# Mutating a minibinder against a Dyadobacter response regulator receiver domain

The starting design is an 83-residue minibinder that sets a helix and two strands against a response regulator receiver domain-containing protein from Dyadobacter.

Target sequence: MLTKAIEGAVIKSAPNIDRGLQILLQSPVDLVILDIGVPGGNTVETIQYLRNVQAEVKVLIHTGLPEKEFAAAYLIAGANGFVSKHAAFEDVLEACQTVLNNEKYISNSTRETIEGNTK

Starting binder: PSAAERARRLREAIRIAARITMRGSRQYERLLARLEREGRLDLARRLRRGWMVMVRIQRDPDGEGYTVTPVRNVPPEAEELLQ

In silico complex, binder last:
């Protein structure tokens, strides 16, 4: 499992989100994947915090929460993409590639929700 | 390295990051189910609220590759169970 032959592959653990962010932000962050289990809480604040500290960071939401109900809110808050926790590996890979290529990774239904069906 | 080679190395770093997050997602599901089955509902609630995997992909200083740095946010009591 550990990312063979790639430096920094050892998974670091933190007891809470603030400590995890401290560890991560010791240097520039290109991509953050947020695996969230509940609506609300620290998720929107975490996105806003990451943006305030590193404006160029890419944020991918990876969650079991219903996309139809939640994705638009997180994307409006600043996330670059939303992928289901139940998605296939290839979908998660594509999502990462898309957001790192400065594009948003969202479903057509979520895009329509955000744009109010005007496009 | 050429632009094409850098692109290949970035794709490989992304593959590693995606694999880490998918494995993390499976670990979360299994651990959450275990805690609920065992009646450890307070710990299950804390896990559900605090679970986060963050992956940094950063171009190496020499310009030849990428470093992938994962950080997992887990309550200490649950961390011991992850193996």
């Amino acid at each position: 499992m550990l990312t063979k032959a790639i430096e920094g592959a050892v998974i670091k653990s933190a007891p809470n989100i603030d400590r995890g962010l401290q560890i991560l932000l010791q240097s520039p962050v290109d991509l953050v994947i947020l695996d969230i289990g509940v609506p609300g809480g620290n998720t929107v604040e975490t996105i806003q915090y990451l943006r305030n500290v590193q404006a160029e960071v890419k944020v991918l939401i990876h969650t079991g929460l219903p996309e139809k109900e939640f994705a638009a809110a997180y994307l409006i808050a600043g996330a670059n993409g939303f992928v289901s926790k139940h998605a296939a590996f290839e979908d998660v890979l594509e999502a990462c590639q898309t957001v790192l290529n400065n594009e948003k990774y969202i479903s057509n239904s979520t895009r329509e929700t955000i744009e109010g069906n005007t496009k | 390295p050429s632009a094409a080679e850098r692109a290949r190395r970035l794709r490989e770093a992304i593959r590693i990051a995606a694999r880490i997050t998918m494995r993390g997602s499976r670990q979360y599901e299994r651990l959450l189910a275990r805690l609920e089955r065992e009646g450890r509902l307070d710990l299950a609630r804390r896990l559900r609220r605090g679970w986060m995997v963050m992956v940094r992909i950063q171009r190496d200083p020499d310009g030849e590759g990428y470093t992938v740095t994962p950080v997992r946010n887990v309550p200490p009591e649950a961390e011991e169970l992850l193996q």

The binder's first helix lays I14, A18 and M22 along a largely hydrophobic target helix bearing F89, V92, L93, C96 and L100. Its first strand runs beside target L31 to L34, with binder M52 and M54 reaching into nonpolar surface. Its second strand and the following loop make backbone hydrogen bonds with target K12 and A14.

All structures and binding effects here are computed and would need confirming by experiment. Each step mutates the binder and compares the result with the incumbent, the best design up to that point.

## 1. R48Q

As a variant of the starting design, R48Q is predicted to bind about equally well. The arginine, in the binder's second helix, only grazes target G37 and V38, while the shorter, neutral glutamine settles against V38. That seems too little to matter, and R48 stays.

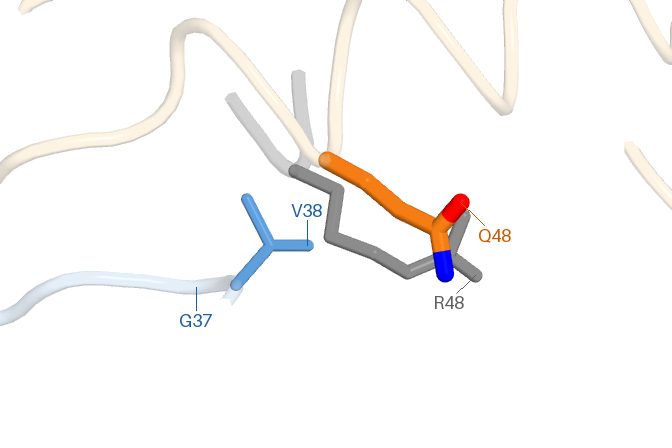
R48Q near target G37 and V38, with the old side chain gray, the new one orange and target residues blue. Each close-up shows one of several predicted models, with close polar atoms joined by dashes; the text follows the consensus of the predictions, so the two can differ.

## 2. I14L

In the model, I14L renders the binder no more or less sticky. Both isomers, projecting from the first helix, meet target L93, C96, Q97 and L100, so the patch appears to accept either shape. The pose shifts, and binder P70 and R72 lose their backbone bonds to target K12, without evident net cost. I14 stays.

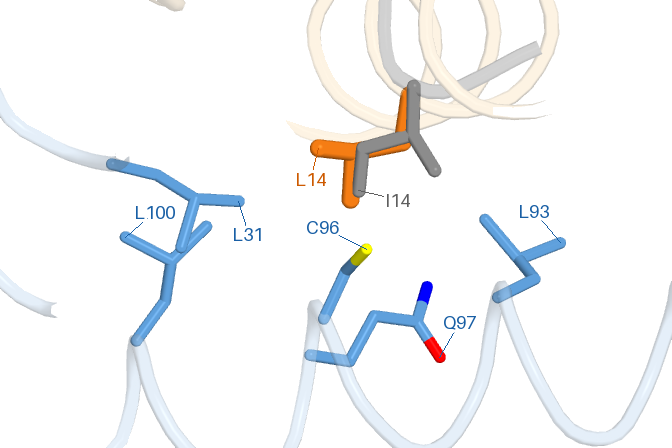
I14L among target L93, C96, Q97 and L100, with the old binder laid onto the new pose.

## 3. M54R

The predicted effect of M54R on binding is strongly negative. The methionine, on the first strand, nestles among target G20, L21, L24 and V32. The variant has no reliable placement, so its contacts cannot be read, but a charge in such greasy surroundings would probably give up water and find no partner. M54 stays.

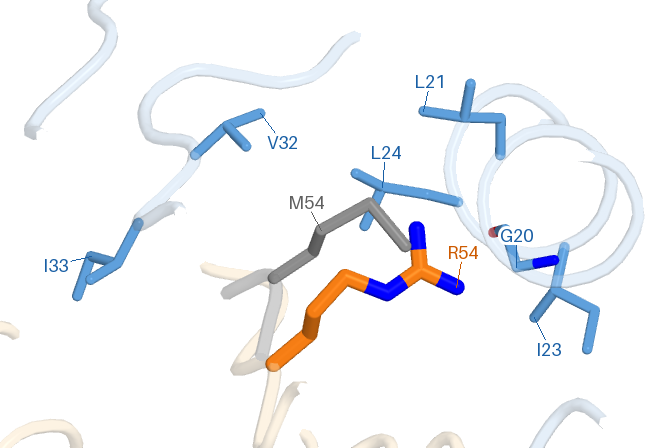
M54R near target G20, L21, L24 and V32, with the variant laid onto the earlier design's pose.

## 4. R49F

With R49F, binding should persist essentially unchanged. The second-helix arginine skims target I17 and V38, whereas the phenylalanine rests on V38. Meanwhile, hydrogen bonds from binder R72 to target S13 and from binder V74 to target A14 disappear, perhaps offsetting the added hydrophobic contact. The mutation is not kept.

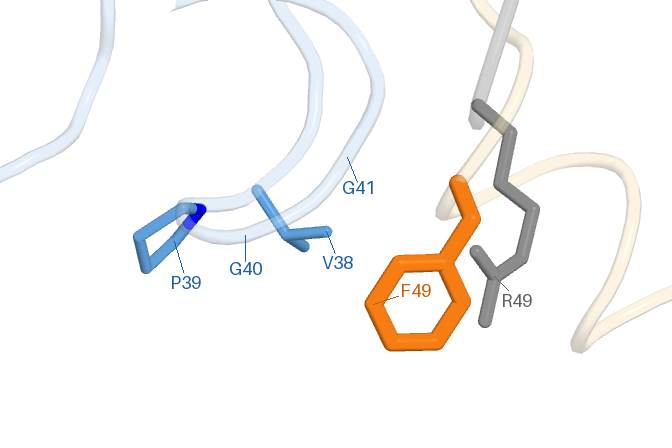
R49F beside target V38, P39, G40 and G41.

## 5. L10R

L10R is expected to leave the binder holding the target more tightly. The leucine, in the first helix, has no consistent partner. Arginine lies against target L100 and hydrogen-bonds to N101, a natural use of a long aliphatic stem with a polar tip. This apparently outweighs the lost contact between binder I16 and target I6, and L10R enters the incumbent.

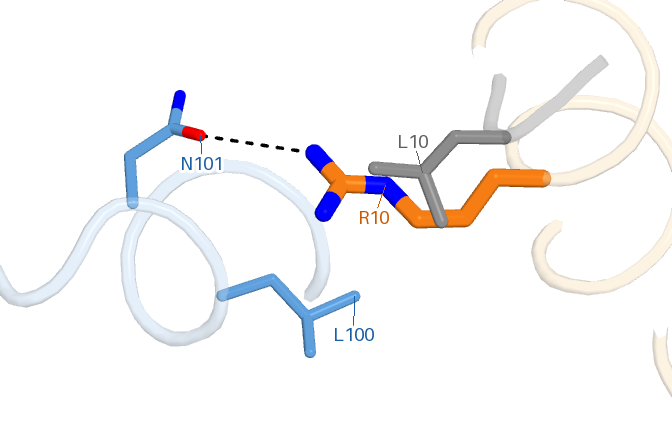
L10R with target L100 and N101.

## 6. V55P

V55P is predicted to be highly detrimental relative to the incumbent. Here V55, in the middle of the first strand, pairs its backbone with that of target I33. Proline has no amide hydrogen to donate and fits poorly within a sheet, which may be why no credible complex emerges. V55 stays.

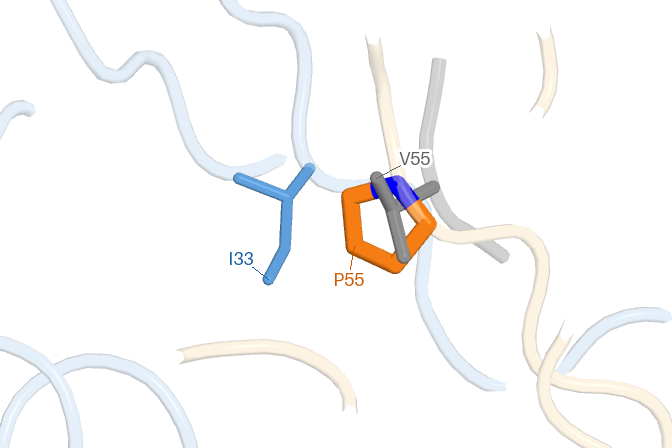
V55P at target I33, with the variant laid onto the earlier design's pose.

## 7. R56I

The R56I variant is modelled as a stronger binder. In the incumbent, this first-strand arginine only brushes target I23, L24, V29, L31 and V32. Isoleucine, hydrophobic and comfortable in strands, fits against target G20, I23 and V29.

The pose also moves. Binder Y66 gains backbone bonds to target G8 and V10, and binder I16 reaches target I11, while binder P70 leaves I11 and binder E79 loses its bond to target S13. The benefit may come from both local packing and this reseating. R56I is carried forward.

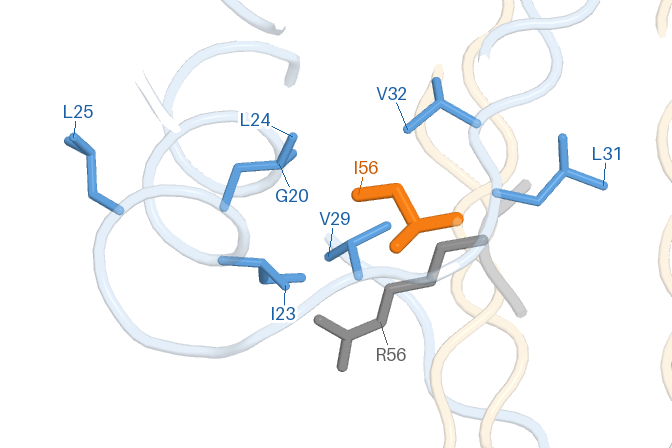
R56I amid target G20, I23, L24 and V29.

## 8. V53L

V53L renders the binder stickier in the prediction. Valine and leucine make the same backbone bond from the first strand to target D35, so the site itself offers no explanation. The visible change is at binder W51, which now touches target G37 and bonds to its backbone. Leucine may help this end of the strand settle. It joins L10R and R56I in the incumbent.

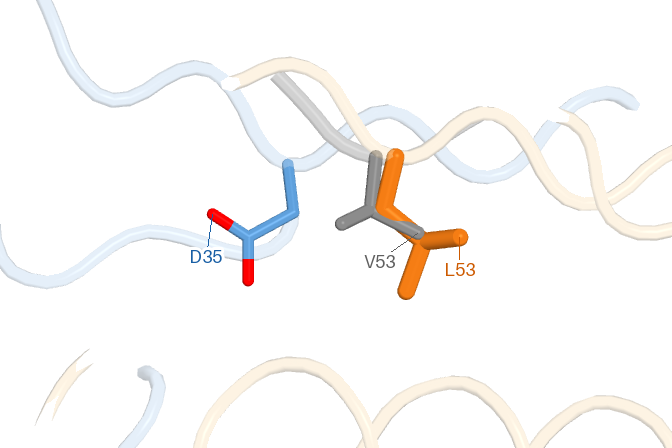
V53L opposite target D35.

## 9. L53I

The computed effect of L53I is negative. The backbone bond to target D35 survives, but binder W51 comes away from target I36, even as binder M54 and N73 gain contacts with target L21 and I17, respectively. Isoleucine, like the earlier valine, branches right next to the backbone, which may suit this spot less well. L53 stays.

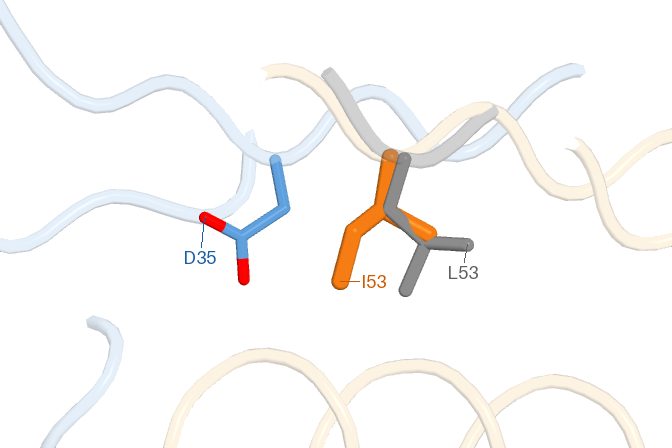
L53I opposite target D35.

## 10. R59N

When R59N is applied, binding should hold about steady. At this end of the first strand, the binder uses its backbone to hydrogen-bond to target D30, and asparagine does so as readily as arginine. A new bond from binder W51 to target D35 brings no clear advantage, so R59 remains.

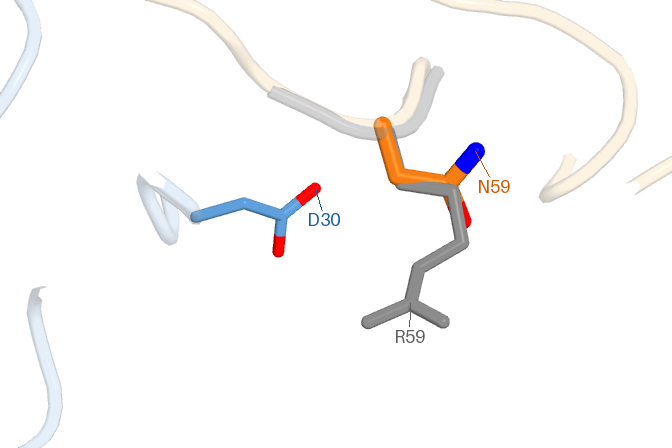
R59N beside target D30.

## 11. V55W

V55W is expected to leave the binder holding on far less tightly. Tryptophan keeps the backbone bond to target I33 and adds side-chain contact with it. Binder I57 also reaches I33, and binder R10 bonds to the backbone of target L100. But binder W51 loses its hold on target I36 and G37, suggesting that the bulky ring disturbs the strand's seating. V55 stays.

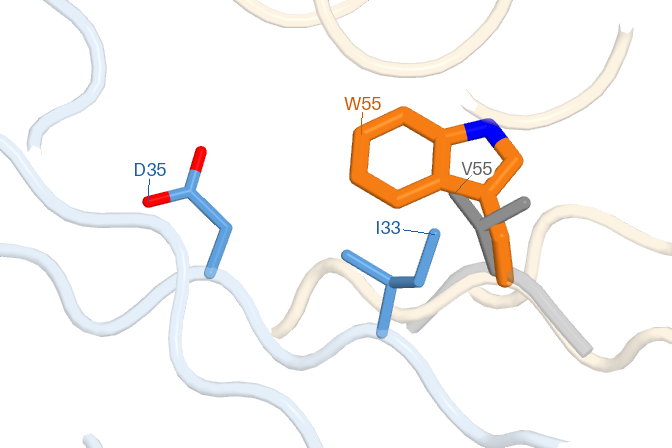
V55W near target I33 and D35.

## 12. V55L

V55L is likely to be detrimental to binding. Leucine also keeps the backbone bond and leans on target I33, and binder T21 and S25 gain hydrogen bonds to target H62 and D35, respectively. However, T21 leaves I33, and the bonds from binder R10 to target N101 and binder W51 to target G37 go. Even a modest enlargement seems to unsettle the neighbours, and valine is retained.

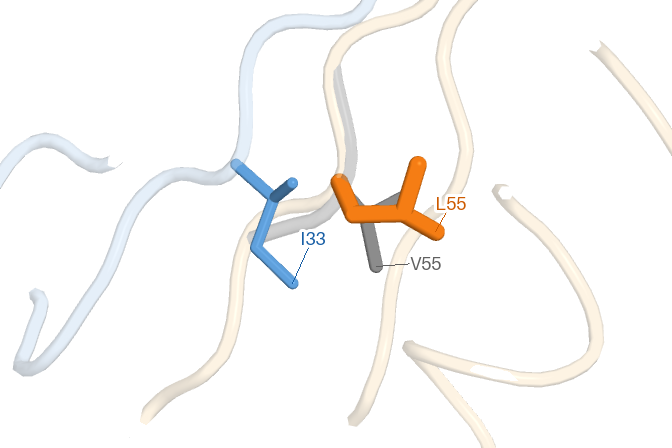
V55L against target I33.

## 13. T67W

T67W is predicted to give about as effective a binder as the incumbent. The second-strand threonine touches target K12, and tryptophan spreads across both V10 and K12. Elsewhere, binder Y28 and M52 pick up contacts, while binder W51 trades target G37 for a hydrogen bond to D35. The larger footprint yields no net gain, and T67 stays.

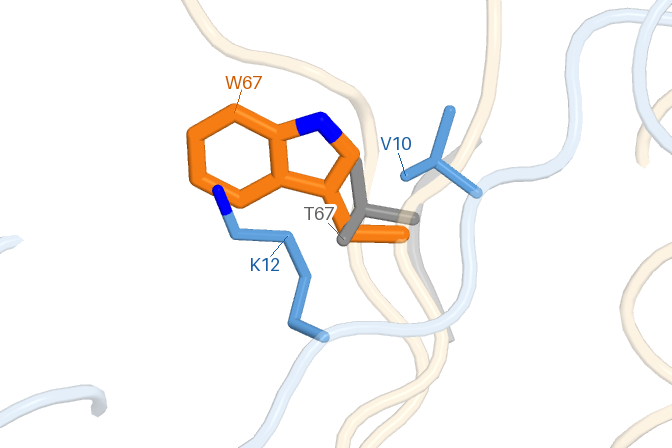
T67W over target V10 and K12.

## 14. M54F

M54F makes the modelled binder less sticky. In the current pose, methionine sits among target I17, V32, L34 and L50, and phenylalanine meets the same residues. Despite some new contacts elsewhere, binder R15 loses target F89 and binder W51 loses target G37. A rigid ring may fit this pocket less well than a flexible chain. M54 stays.

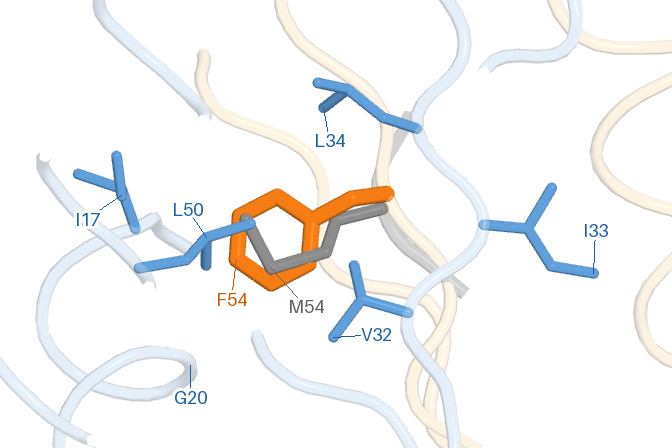
M54F among target I17, V32, L34 and L50.

## 15. G65D

The predicted effect of G65D is neutral. The glycine, in the loop before the second strand, hardly reaches target G8, and aspartate finds no lasting partner, so its charge presumably stays in solvent. Binder W51 gains contact with target D35, but the mutation is not adopted.

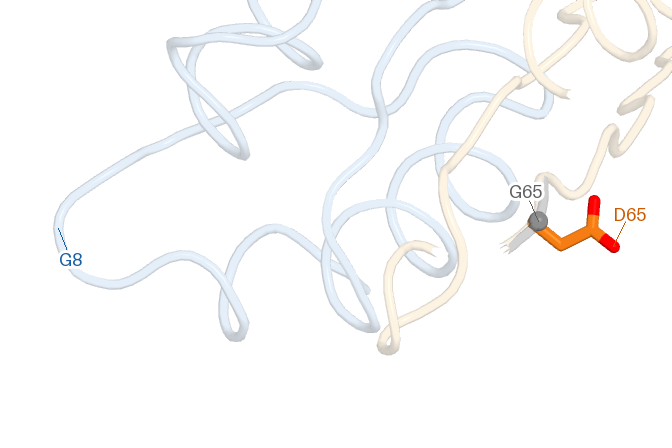
G65D near target G8.

## 16. L53Y

With L53Y, the grip on the target should weaken. Tyrosine preserves the backbone bond to target D35 and lays its side chain against that residue, while binder M52, I57 and N73 all gain contacts. None of this accounts for the decline, though a large ring could crowd the aspartate or shield it from water. L53 stays.

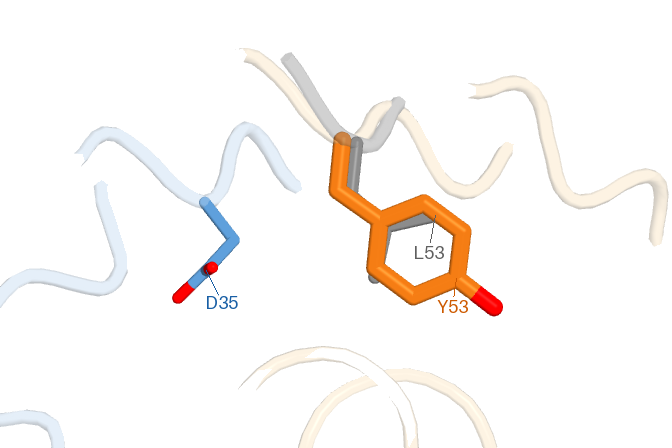
L53Y against target D35.

## 17. P70E

P70E probably leaves the binder attached about as tightly. The second-strand proline makes a backbone bond with target A14. Glutamate, which has an amide hydrogen to offer, bonds to the backbones of both K12 and A14. Binder W51 again exchanges target G37 for D35, and the changes appear to balance. P70 remains.

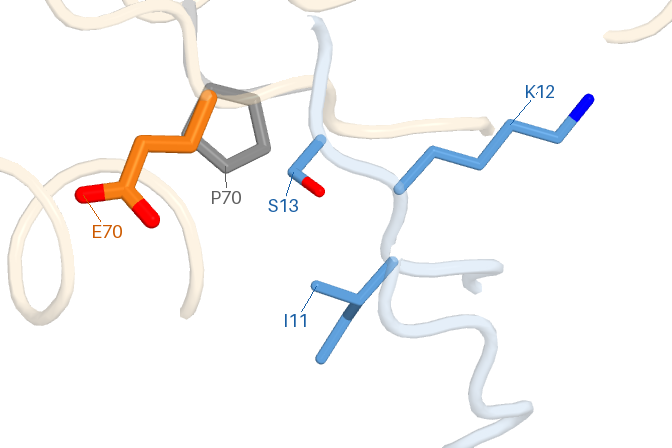
P70E alongside target I11, K12 and S13.

## 18. R48Q

R48Q, now in the L10R/V53L/R56I background, is again likely to be neutral for binding. Arginine still only skirts target G37 and V38, and this time the glutamine forms a backbone bond with V38. The position still seems peripheral, and R48 stays.

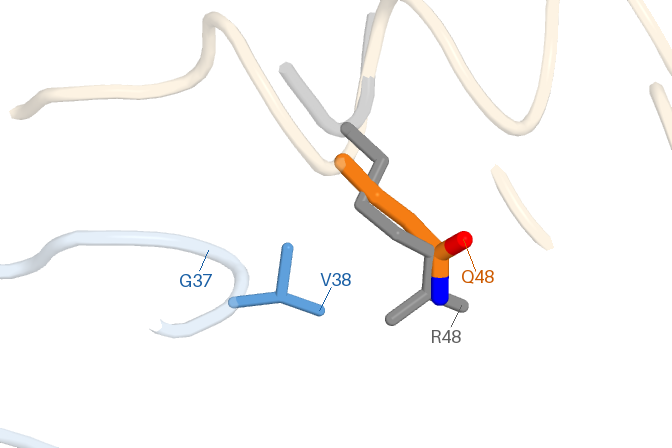
R48Q near target G37 and V38.

## The resulting design

The best design overall is L10R/V53L/R56I. It is predicted to bind far better than the start, with a confidently modelled interface.

Final binder: PSAAERARRRREAIRIAARITMRGSRQYERLLARLEREGRLDLARRLRRGWMLMVIIQRDPDGEGYTVTPVRNVPPEAEELLQ

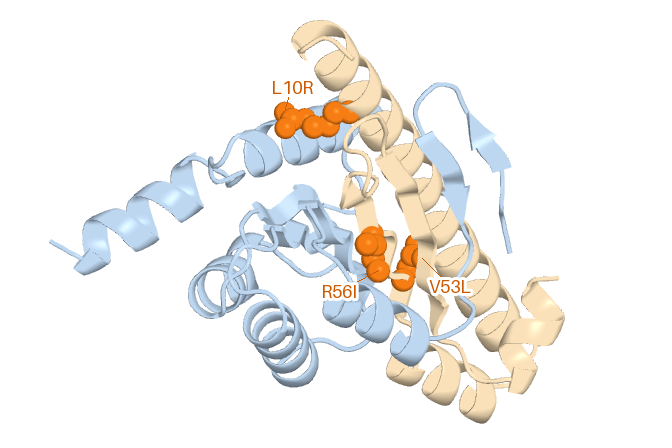
The whole final complex, with the target pale blue, the binder pale orange and the side chains that differ from the start as orange spheres.

## What this target wants

The predictions favor a binder whose first strand pairs its backbone with the target from D30 to D35, continuing through binder W51 to target G37. Side-chain choice matters most along this strand. Binder position 53 does best with leucine, ahead of valine, isoleucine and tyrosine. Position 54 prefers flexible, nonpolar methionine to a ring or a charge. Position 55 favors compact valine with its backbone amide free to bond, and position 56 favors hydrophobic isoleucine against target I23 and V29.

The binder's first helix covers target F89 to L100 with nonpolar residues at 14, 18 and 22, and position 14 takes isoleucine or leucine. Polar partners sit at the margins, where binder R10 reaches target N101 and binder E29 forms a salt bridge with target K85, though E29 is untested. The second strand adds backbone bonds from binder Y66, V68 and P70 to the target between G8 and A14.

The substitutions tried at binder positions 48, 49, 59, 65, 67 and 70 make little predicted difference. The models argue chiefly against arginine at 54, proline at 55, and aromatic bulk anywhere from 53 to 55, where a side chain can keep or add contacts and still lower predicted affinity.